Designing a nanobody against an HK97 gp10 family phage protein

An arginine stands among the tyrosines and leucines of a helical stretch of the target, an HK97 gp10 family phage protein. That stretch and the loops around it form the site for a nanobody binder. All structures and binding outcomes described here come from a prediction model, not from experiments.

Target sequence: MSIVQIDSLADAINQELSLYSASVTKKTKSNVDKVSKEVDEEIKKHITFKQPTGKYVKAFRINNSYEGPFTKRKTWHVKSPYYRLTHLLEKGHALAGGGRTKAYPHIKYGEDLAKKRMEQLTKEAVQGD

Starting nanobody: QVQLVESGGGSVQAGGSLRLSCAASGSIFSILAMGWFRQAPGKEREGVAALIRLIGLTYYADSVKGRFTVSLDNAKNTVYLQMNSLKPEDTALYYCAALVDISDDPDVPKYLLYWGQGTQVTVSA

Predicted structure:
Amino acid sequence: MSIVQIDSLADAINQELSLYSASVTKKTKSNVDKVSKEVDEEIKKHITFKQPTGKYVKAFRINNSYEGPFTKRKTWHVKSPYYRLTHLLEKGHALAGGGRTKAYPHIKYGEDLAKKRMEQLTKEAVQGD
Amino acid sequence: QVQLVESGGGSVQAGGSLRLSCAASGSIFSILAMGWFRQAPGKEREGVAALIRLIGLTYYADSVKGRFTVSLDNAKNTVYLQMNSLKPEDTALYYCAALVDISDDPDVPKYLLYWGQGTQVTVSA
Repeated sequence: MSIVQIDSLADAINQELSLYSASVTKKTKSNVDKVSKEVDEEIKKHITFKQPTGKYVKAFRINNSYEGPFTKRKTWHVKSPYYRLTHLLEKGHALAGGGRTKAYPHIKYGEDLAKKRMEQLTKEAVQGD
Repeated sequence: QVQLVESGGGSVQAGGSLRLSCAASGSIFSILAMGWFRQAPGKEREGVAALIRLIGLTYYADSVKGRFTVSLDNAKNTVYLQMNSLKPEDTALYYCAALVDISDDPDVPKYLLYWGQGTQVTVSA
């Protein structure tokens, strides 16, 4: 759980919807851009561990990972070398003999928001304003 | 591979202080976190304190908060455990540990723990 994908729709579903207007396609692609920023902000809001230097948050990135005629995907991630910390911070570490670092869930909230917001905004785009 | 060498254990009266050291060598750039564990006779091993190397985040067991401090000297690749206000229940074999992720896939981490040989801390009443 070190990345969050913000996807307009699966390509197979978009192929079935190819008869819809270019306006719907444009709106759904624009919504990918909008939601990717919302994901970054949501993850930041859910960081509860101390940030002595802020280096972890400063390593957050959003990449354009794919764009086709009907689809767009952006990827939220943490850049090297800090990406190796994401699972440790998110899940903690269970150790043989009873030790455990505390889990600090933050990325899961961004993933949940991406799913919910893209579903909501895609419905709005299909139905018009 | 990572090698860990502890030092600083010993005997002390209740209320005293000790400082444990753990020097890391080998593939030290792969270390994500370093920490201290302890095991008293007849008890399970428990985490005492940990530090995430790249960001300096620290974690403490509730039983040692305010008394113990974990720190890292990056120049010496050495983690320390400053133990103040020691109690007889702190008596245990203390282990240094280093956490390494050897996976190239951030969604499927492969953690390895490297352990020191342990150093005895004995606190008399």

Residues are numbered sequentially along each chain, not by an antibody scheme. The nanobody's binding loops are CDR1, CDR2 and CDR3. Each candidate is built from and compared with the working design, the best so far.

1. Problem: How does the starting binder respond to L to V at position 32, G to S at position 56 and Y to E at position 111? Solution: It is expected to be a much weaker binder, and the changes are dropped. Originally, L32 in CDR1 rests against target R84 and L85, and G56 in CDR2 grazes target P52. Y111 in CDR3 lies against target H93 and hydrogen-bonds to target H87 and the L88 backbone. Losing that ring may be costly, but the model cannot place this candidate reliably, so the cause is unresolved.

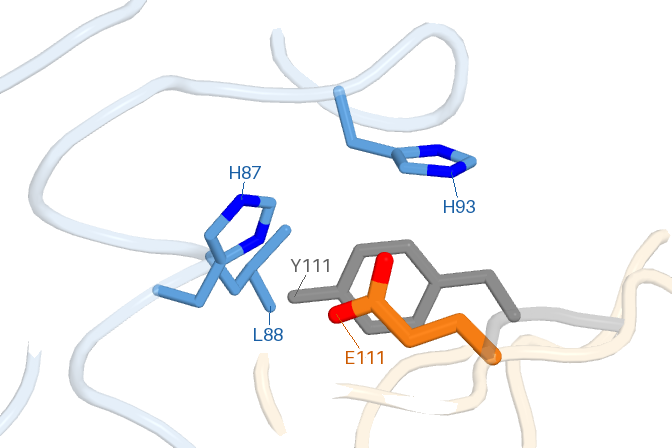
Y to E at position 111, with the old side chain gray, the new one orange and target H87, L88 and H93 blue. Only one of the repeated predictions is pictured each time, with dashes for its possible hydrogen bonds; only those that persist from model to model count as bonds in the text.

2. Problem: What follows from G to D at position 56 with S to T at position 103? Solution: Binding is far less likely, by the model, and the starting design stays. The backbone of S103 in CDR3 originally hydrogen-bonds to target R84. Branched threonine, or the loss of flexible glycine, could alter a loop's shape, but there is no dependable complex to check.

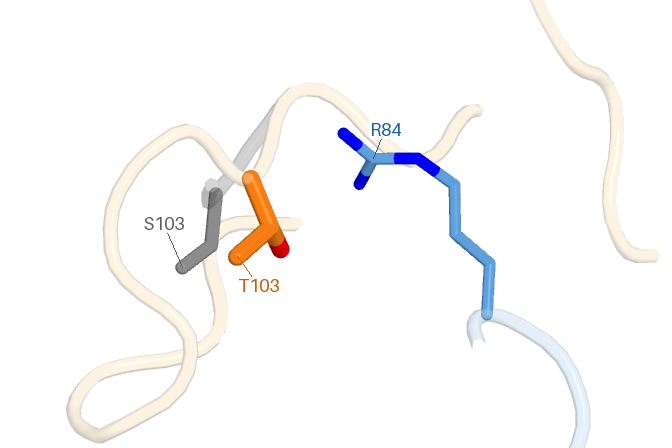
S to T at position 103, overlaid on the earlier design's pose beside target R84.

3. Problem: What about L to R at position 54, S to D at position 103 and Y to W at position 111? Solution: The set is predicted to be very damaging and is discarded. L54 in CDR2 normally meets target P81 and Y82, a largely nonpolar surface that may suit arginine poorly. Tryptophan adds bulk and lacks tyrosine's hydroxyl. With no reliable placement of the binder, no single change can be blamed.

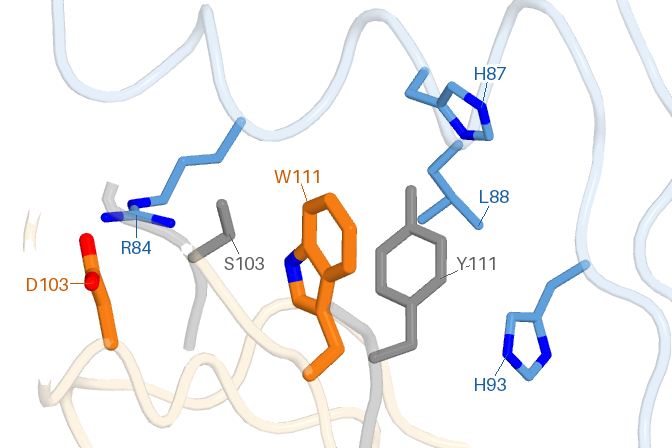
Y to W at position 111 and S to D at position 103, overlaid on the earlier pose with target R84, H87, L88 and H93.

4. Problem: What does A to V at position 33 do? Solution: It is expected to enhance affinity and enters the working design. Alanine at this CDR1 position makes no consistent contact, whereas valine just reaches target L88 and L95. Binder F37, in the framework, gains contact with target A96, while binder L99 leaves target L88. A larger nonpolar side chain probably begins to fill a gap beside the target's leucines.

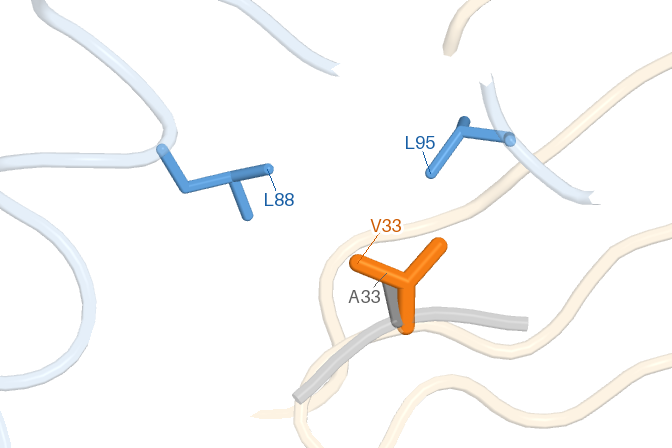
A to V at position 33, with target L88 and L95.

5. Problem: How does Y to E at position 111 fare alone? Solution: This candidate is expected to be a weaker binder, so tyrosine stays. In the working design its ring lies against target H87 and H93, which glutamate only brushes. The histidines seem better served by a broad aromatic surface than by a flexible acidic side chain.

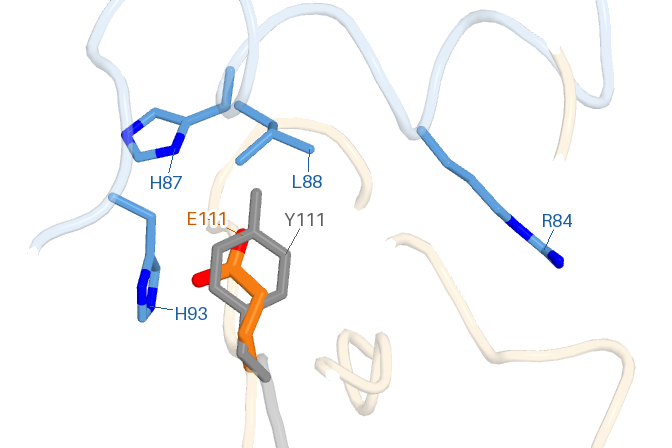
Y to E at position 111, with target R84, H87, L88 and H93.

6. Problem: What happens with Y to T at position 59 and P to V at position 106? Solution: The pair is expected to reduce affinity and is not kept. Y59 in CDR2 contacts target K102 and Y104, but the shorter threonine scarcely reaches Y104. In CDR3, valine keeps proline's contact with target Y83 but loses the backbone hydrogen bond to target S2. Binder L32, F37 and I52 also lose contacts, suggesting a wider loosening that either change could cause.

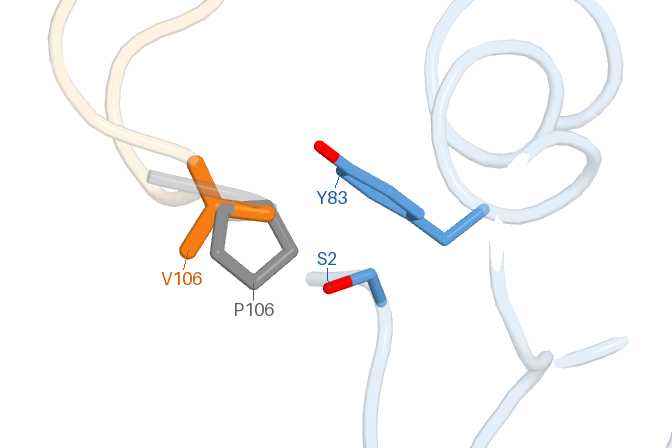
P to V at position 106, with target S2 and Y83.

7. Problem: What is the effect of L to M at position 57? Solution: It is predicted to be tolerated, without clear benefit, and leucine remains. Leucine in this CDR2 position touches target F49, and methionine also reaches target L89 and Y104. Elsewhere, binder L99 gains target L95 while binder F37 loses target A96. Either hydrophobic side chain appears adequate, and extra contacts need not mean higher predicted affinity.

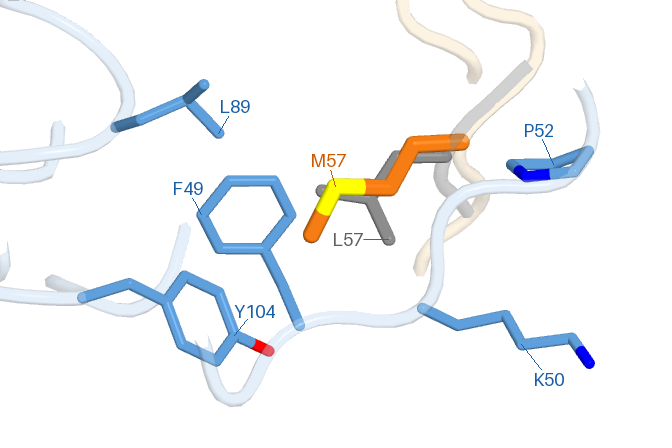
L to M at position 57, with target F49, K50, P52, L89 and Y104.

8. Problem: What comes of V to Y at position 33, L to Q at position 54 and L to Q at position 57? Solution: By the model, the candidate is much less likely to bind, and it is set aside. No trustworthy complex emerges. In the working design, L54 covers target P81, Y82 and L85, and L57 meets target F49. Polar glutamines may suit these surfaces poorly, and tyrosine may overfill the space beside target L88 and L95.

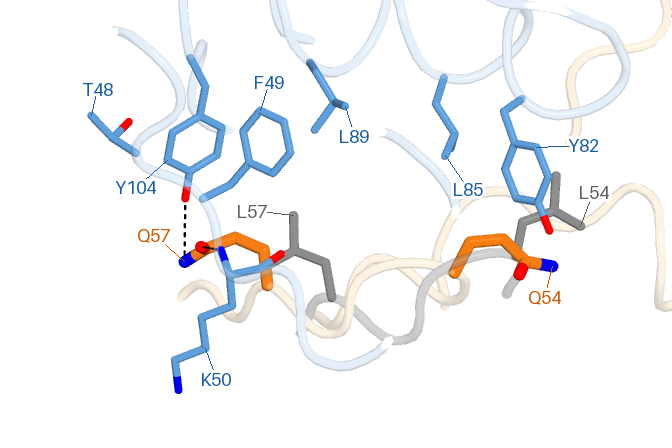
L to Q at positions 54 and 57, with target T48, F49, K50, Y82, L85, L89 and Y104.

9. Problem: How does CDR2 take I to F at position 52, G to Y at position 56 and Y to E at position 59? Solution: Together they are predicted to be advantageous, and all are carried forward. Phenylalanine lies against target L88 and L89, where isoleucine meets L85 and L88. The new tyrosine skims target P52 and T53. Glutamate gives up target K102 but keeps contact with target Y104 and adds a hydrogen bond to it. Binder L99 and Y111 gain target L88, and binder L113 gains target L95, though some other contacts lapse. Better coverage of the target's leucines may explain the gain, but no change is isolated.

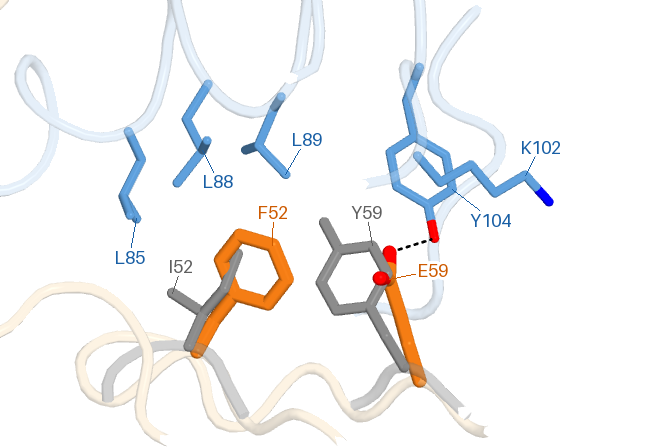
Y to E at position 59 and I to F at position 52, with target L85, L88, L89, K102 and Y104.

10. Problem: What results from F to I at position 52, P to W at position 106 and D to W at position 107? Solution: A weaker binder is expected, so the working design stands. Isoleucine touches target L85 instead of L88 and L89. Binder W106 keeps target Y83 and adds target I3, but binder W107 loses aspartate's hydrogen bond to target S2 and finds no lasting partner. Also lost are the binder's S103 hydrogen bond to target R84, E59 packing against target Y104 and Y111 contact with target L88. The added bulk apparently does not repay the thinner central packing.

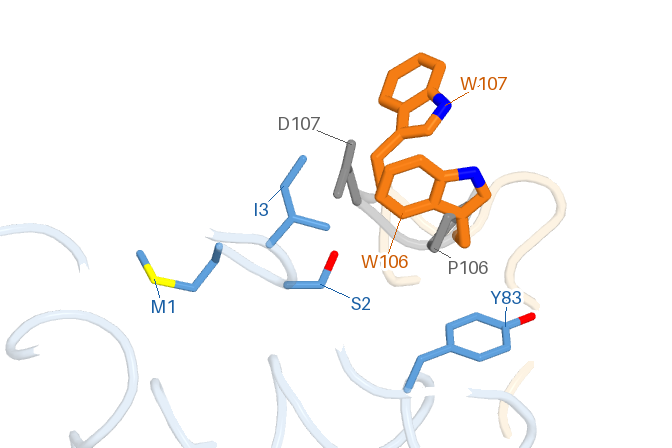
P to W at position 106 and D to W at position 107, with target M1, S2, I3 and Y83.

11. Problem: What does D to Y at position 107 do by itself? Solution: Affinity is expected to stay about the same, and aspartate is retained. Tyrosine trades the hydrogen bond to target S2 for nonpolar contact with target I3. Binder L99 gains target H93, and binder S103 again loses its bond to target R84. Those lost bonds alone therefore seem unlikely to explain the previous candidate's outcome.

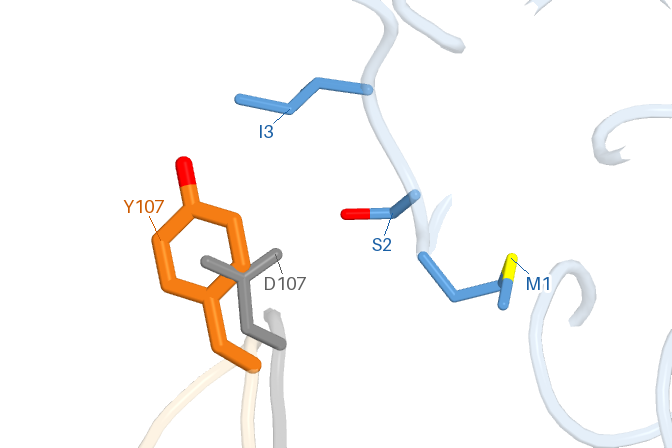
D to Y at position 107, with target M1, S2 and I3.

12. Problem: How do L to M at position 54, E to L at position 59 and L to V at position 113 combine? Solution: They are predicted to be tolerated, with no clear gain, and are not adopted. Methionine preserves the contacts with target P81, Y82 and L85. Leucine cannot hydrogen-bond to target Y104 but rests against it and target G97. In CDR3, the shorter valine only grazes target H93 and L95, where leucine sits against L95. Binder L99 picks up both, which may compensate.

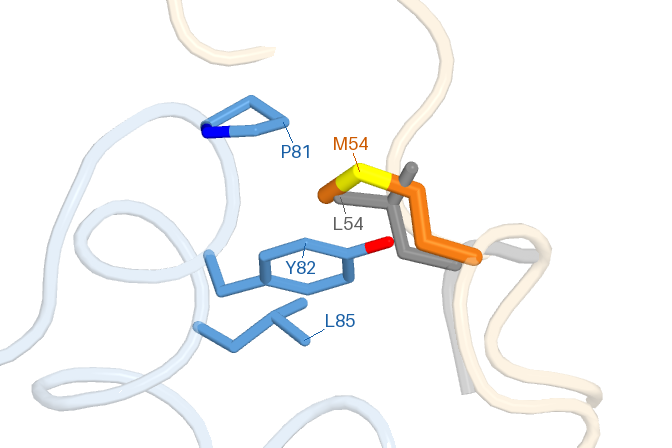
L to M at position 54, with target P81, Y82 and L85.

13. Problem: What about V to I at position 33 with L to I at position 113? Solution: The candidate is expected to be a stronger binder and becomes the working design. Where valine only brushes target L88, binder I33 nestles against target L88, H93 and L95. Binder I113 maintains the contact with target L95. Target H93 also gains binder F52 and a hydrogen bond with binder E59, though it loses binder Y111, and binder P109 leaves target H87. Fuller packing at position 33 is a plausible cause, but neither change is tested alone.

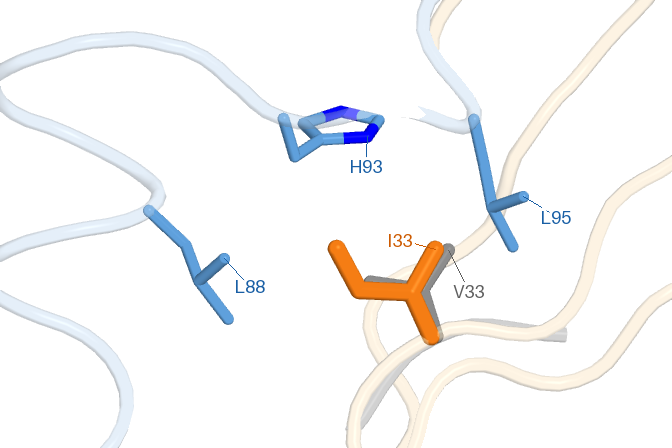
V to I at position 33, with target L88, H93 and L95.

14. Problem: Where does I to Q at position 113 lead? Solution: It is expected to reduce affinity, so isoleucine stays. Glutamine leaves target L95 for target A96, touching it and hydrogen-bonding to its backbone. Binder I33 loses target H93 and L95, and binder F52 loses target H93, although binder L99, D101 and P109 gain contacts. The new hydrogen bond seems a poor exchange for hydrophobic packing around target L95.

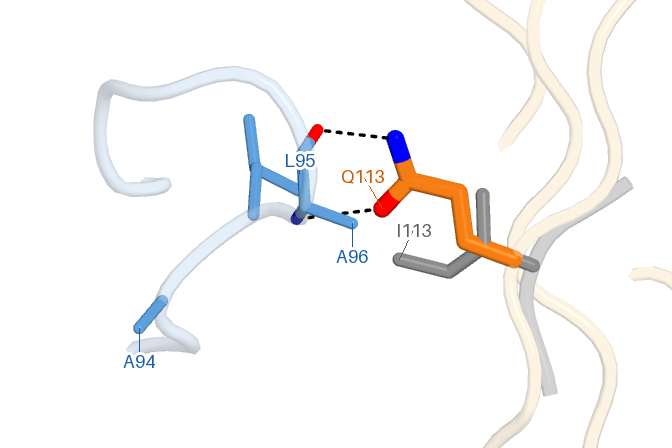
I to Q at position 113, with target A94, L95 and A96.

15. Problem: What follows from I to V at position 33, L to V at position 57 and E to Y at position 59? Solution: The combination is predicted to be highly damaging and is rejected. The binder shifts on the target, with V33 merely skimming target L88 and T101. Binder V57 keeps target F49 but loses target K50 and Y104. Binder Y59 meets target T101 and K102, giving up glutamate's hydrogen bonds to target H93 and Y104. Both V33 and Y59 appear in earlier working designs, so the cost may lie in shortening position 57 or in their new surroundings.

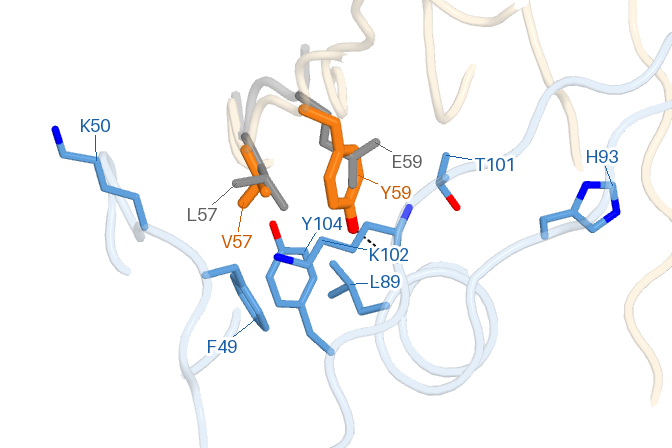
E to Y at position 59 and L to V at position 57, with target F49, K50, L89, H93, T101, K102 and Y104.

The best design overall is candidate 13, expected to be a much stronger binder than the start. It carries A to I at position 33, I to F at position 52, G to Y at position 56, Y to E at position 59 and L to I at position 113.

Final nanobody: QVQLVESGGGSVQAGGSLRLSCAASGSIFSILIMGWFRQAPGKEREGVAALFRLIYLTEYADSVKGRFTVSLDNAKNTVYLQMNSLKPEDTALYYCAALVDISDDPDVPKYLIYWGQGTQVTVSA

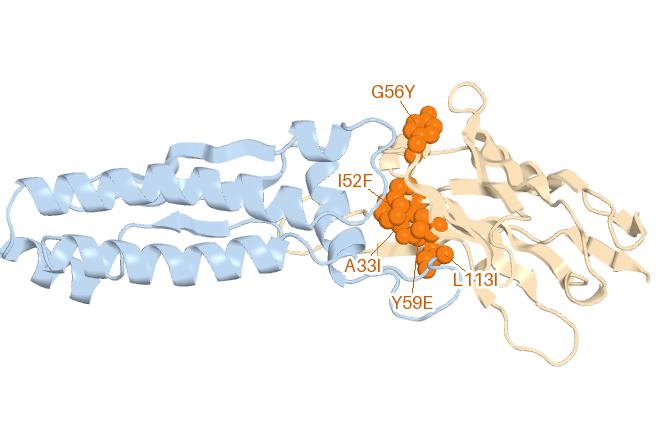
The final complex, with the target pale blue, the binder pale orange and side chains that differ from the start as orange spheres.

The predictions favor a binder that covers target L85, L88, L89, H93 and L95 with well-fitted hydrophobic side chains. That means a medium aliphatic residue at position 33, with isoleucine in the best design, alongside phenylalanine at 52 and an aliphatic residue at 113. Leucine or methionine suits position 54, against target P81 and Y82, and position 57, against target F49. Tyrosine is favored at 111, beside target H87.

Among the polar contacts, binder E59 hydrogen-bonds to target H93 and Y104, although leucine there is tolerated in one combination. Target R84 is held by the binder's S103 backbone and a salt bridge from binder D101, whose contribution is untested. Position 107 accepts aspartate or tyrosine. The predictions argue most directly against glutamate at 111 and glutamine at 113. Less certainly, since these come only in combinations, they disfavor polar residues at 54 and 57, a shorter side chain at 57 and a large ring at 33.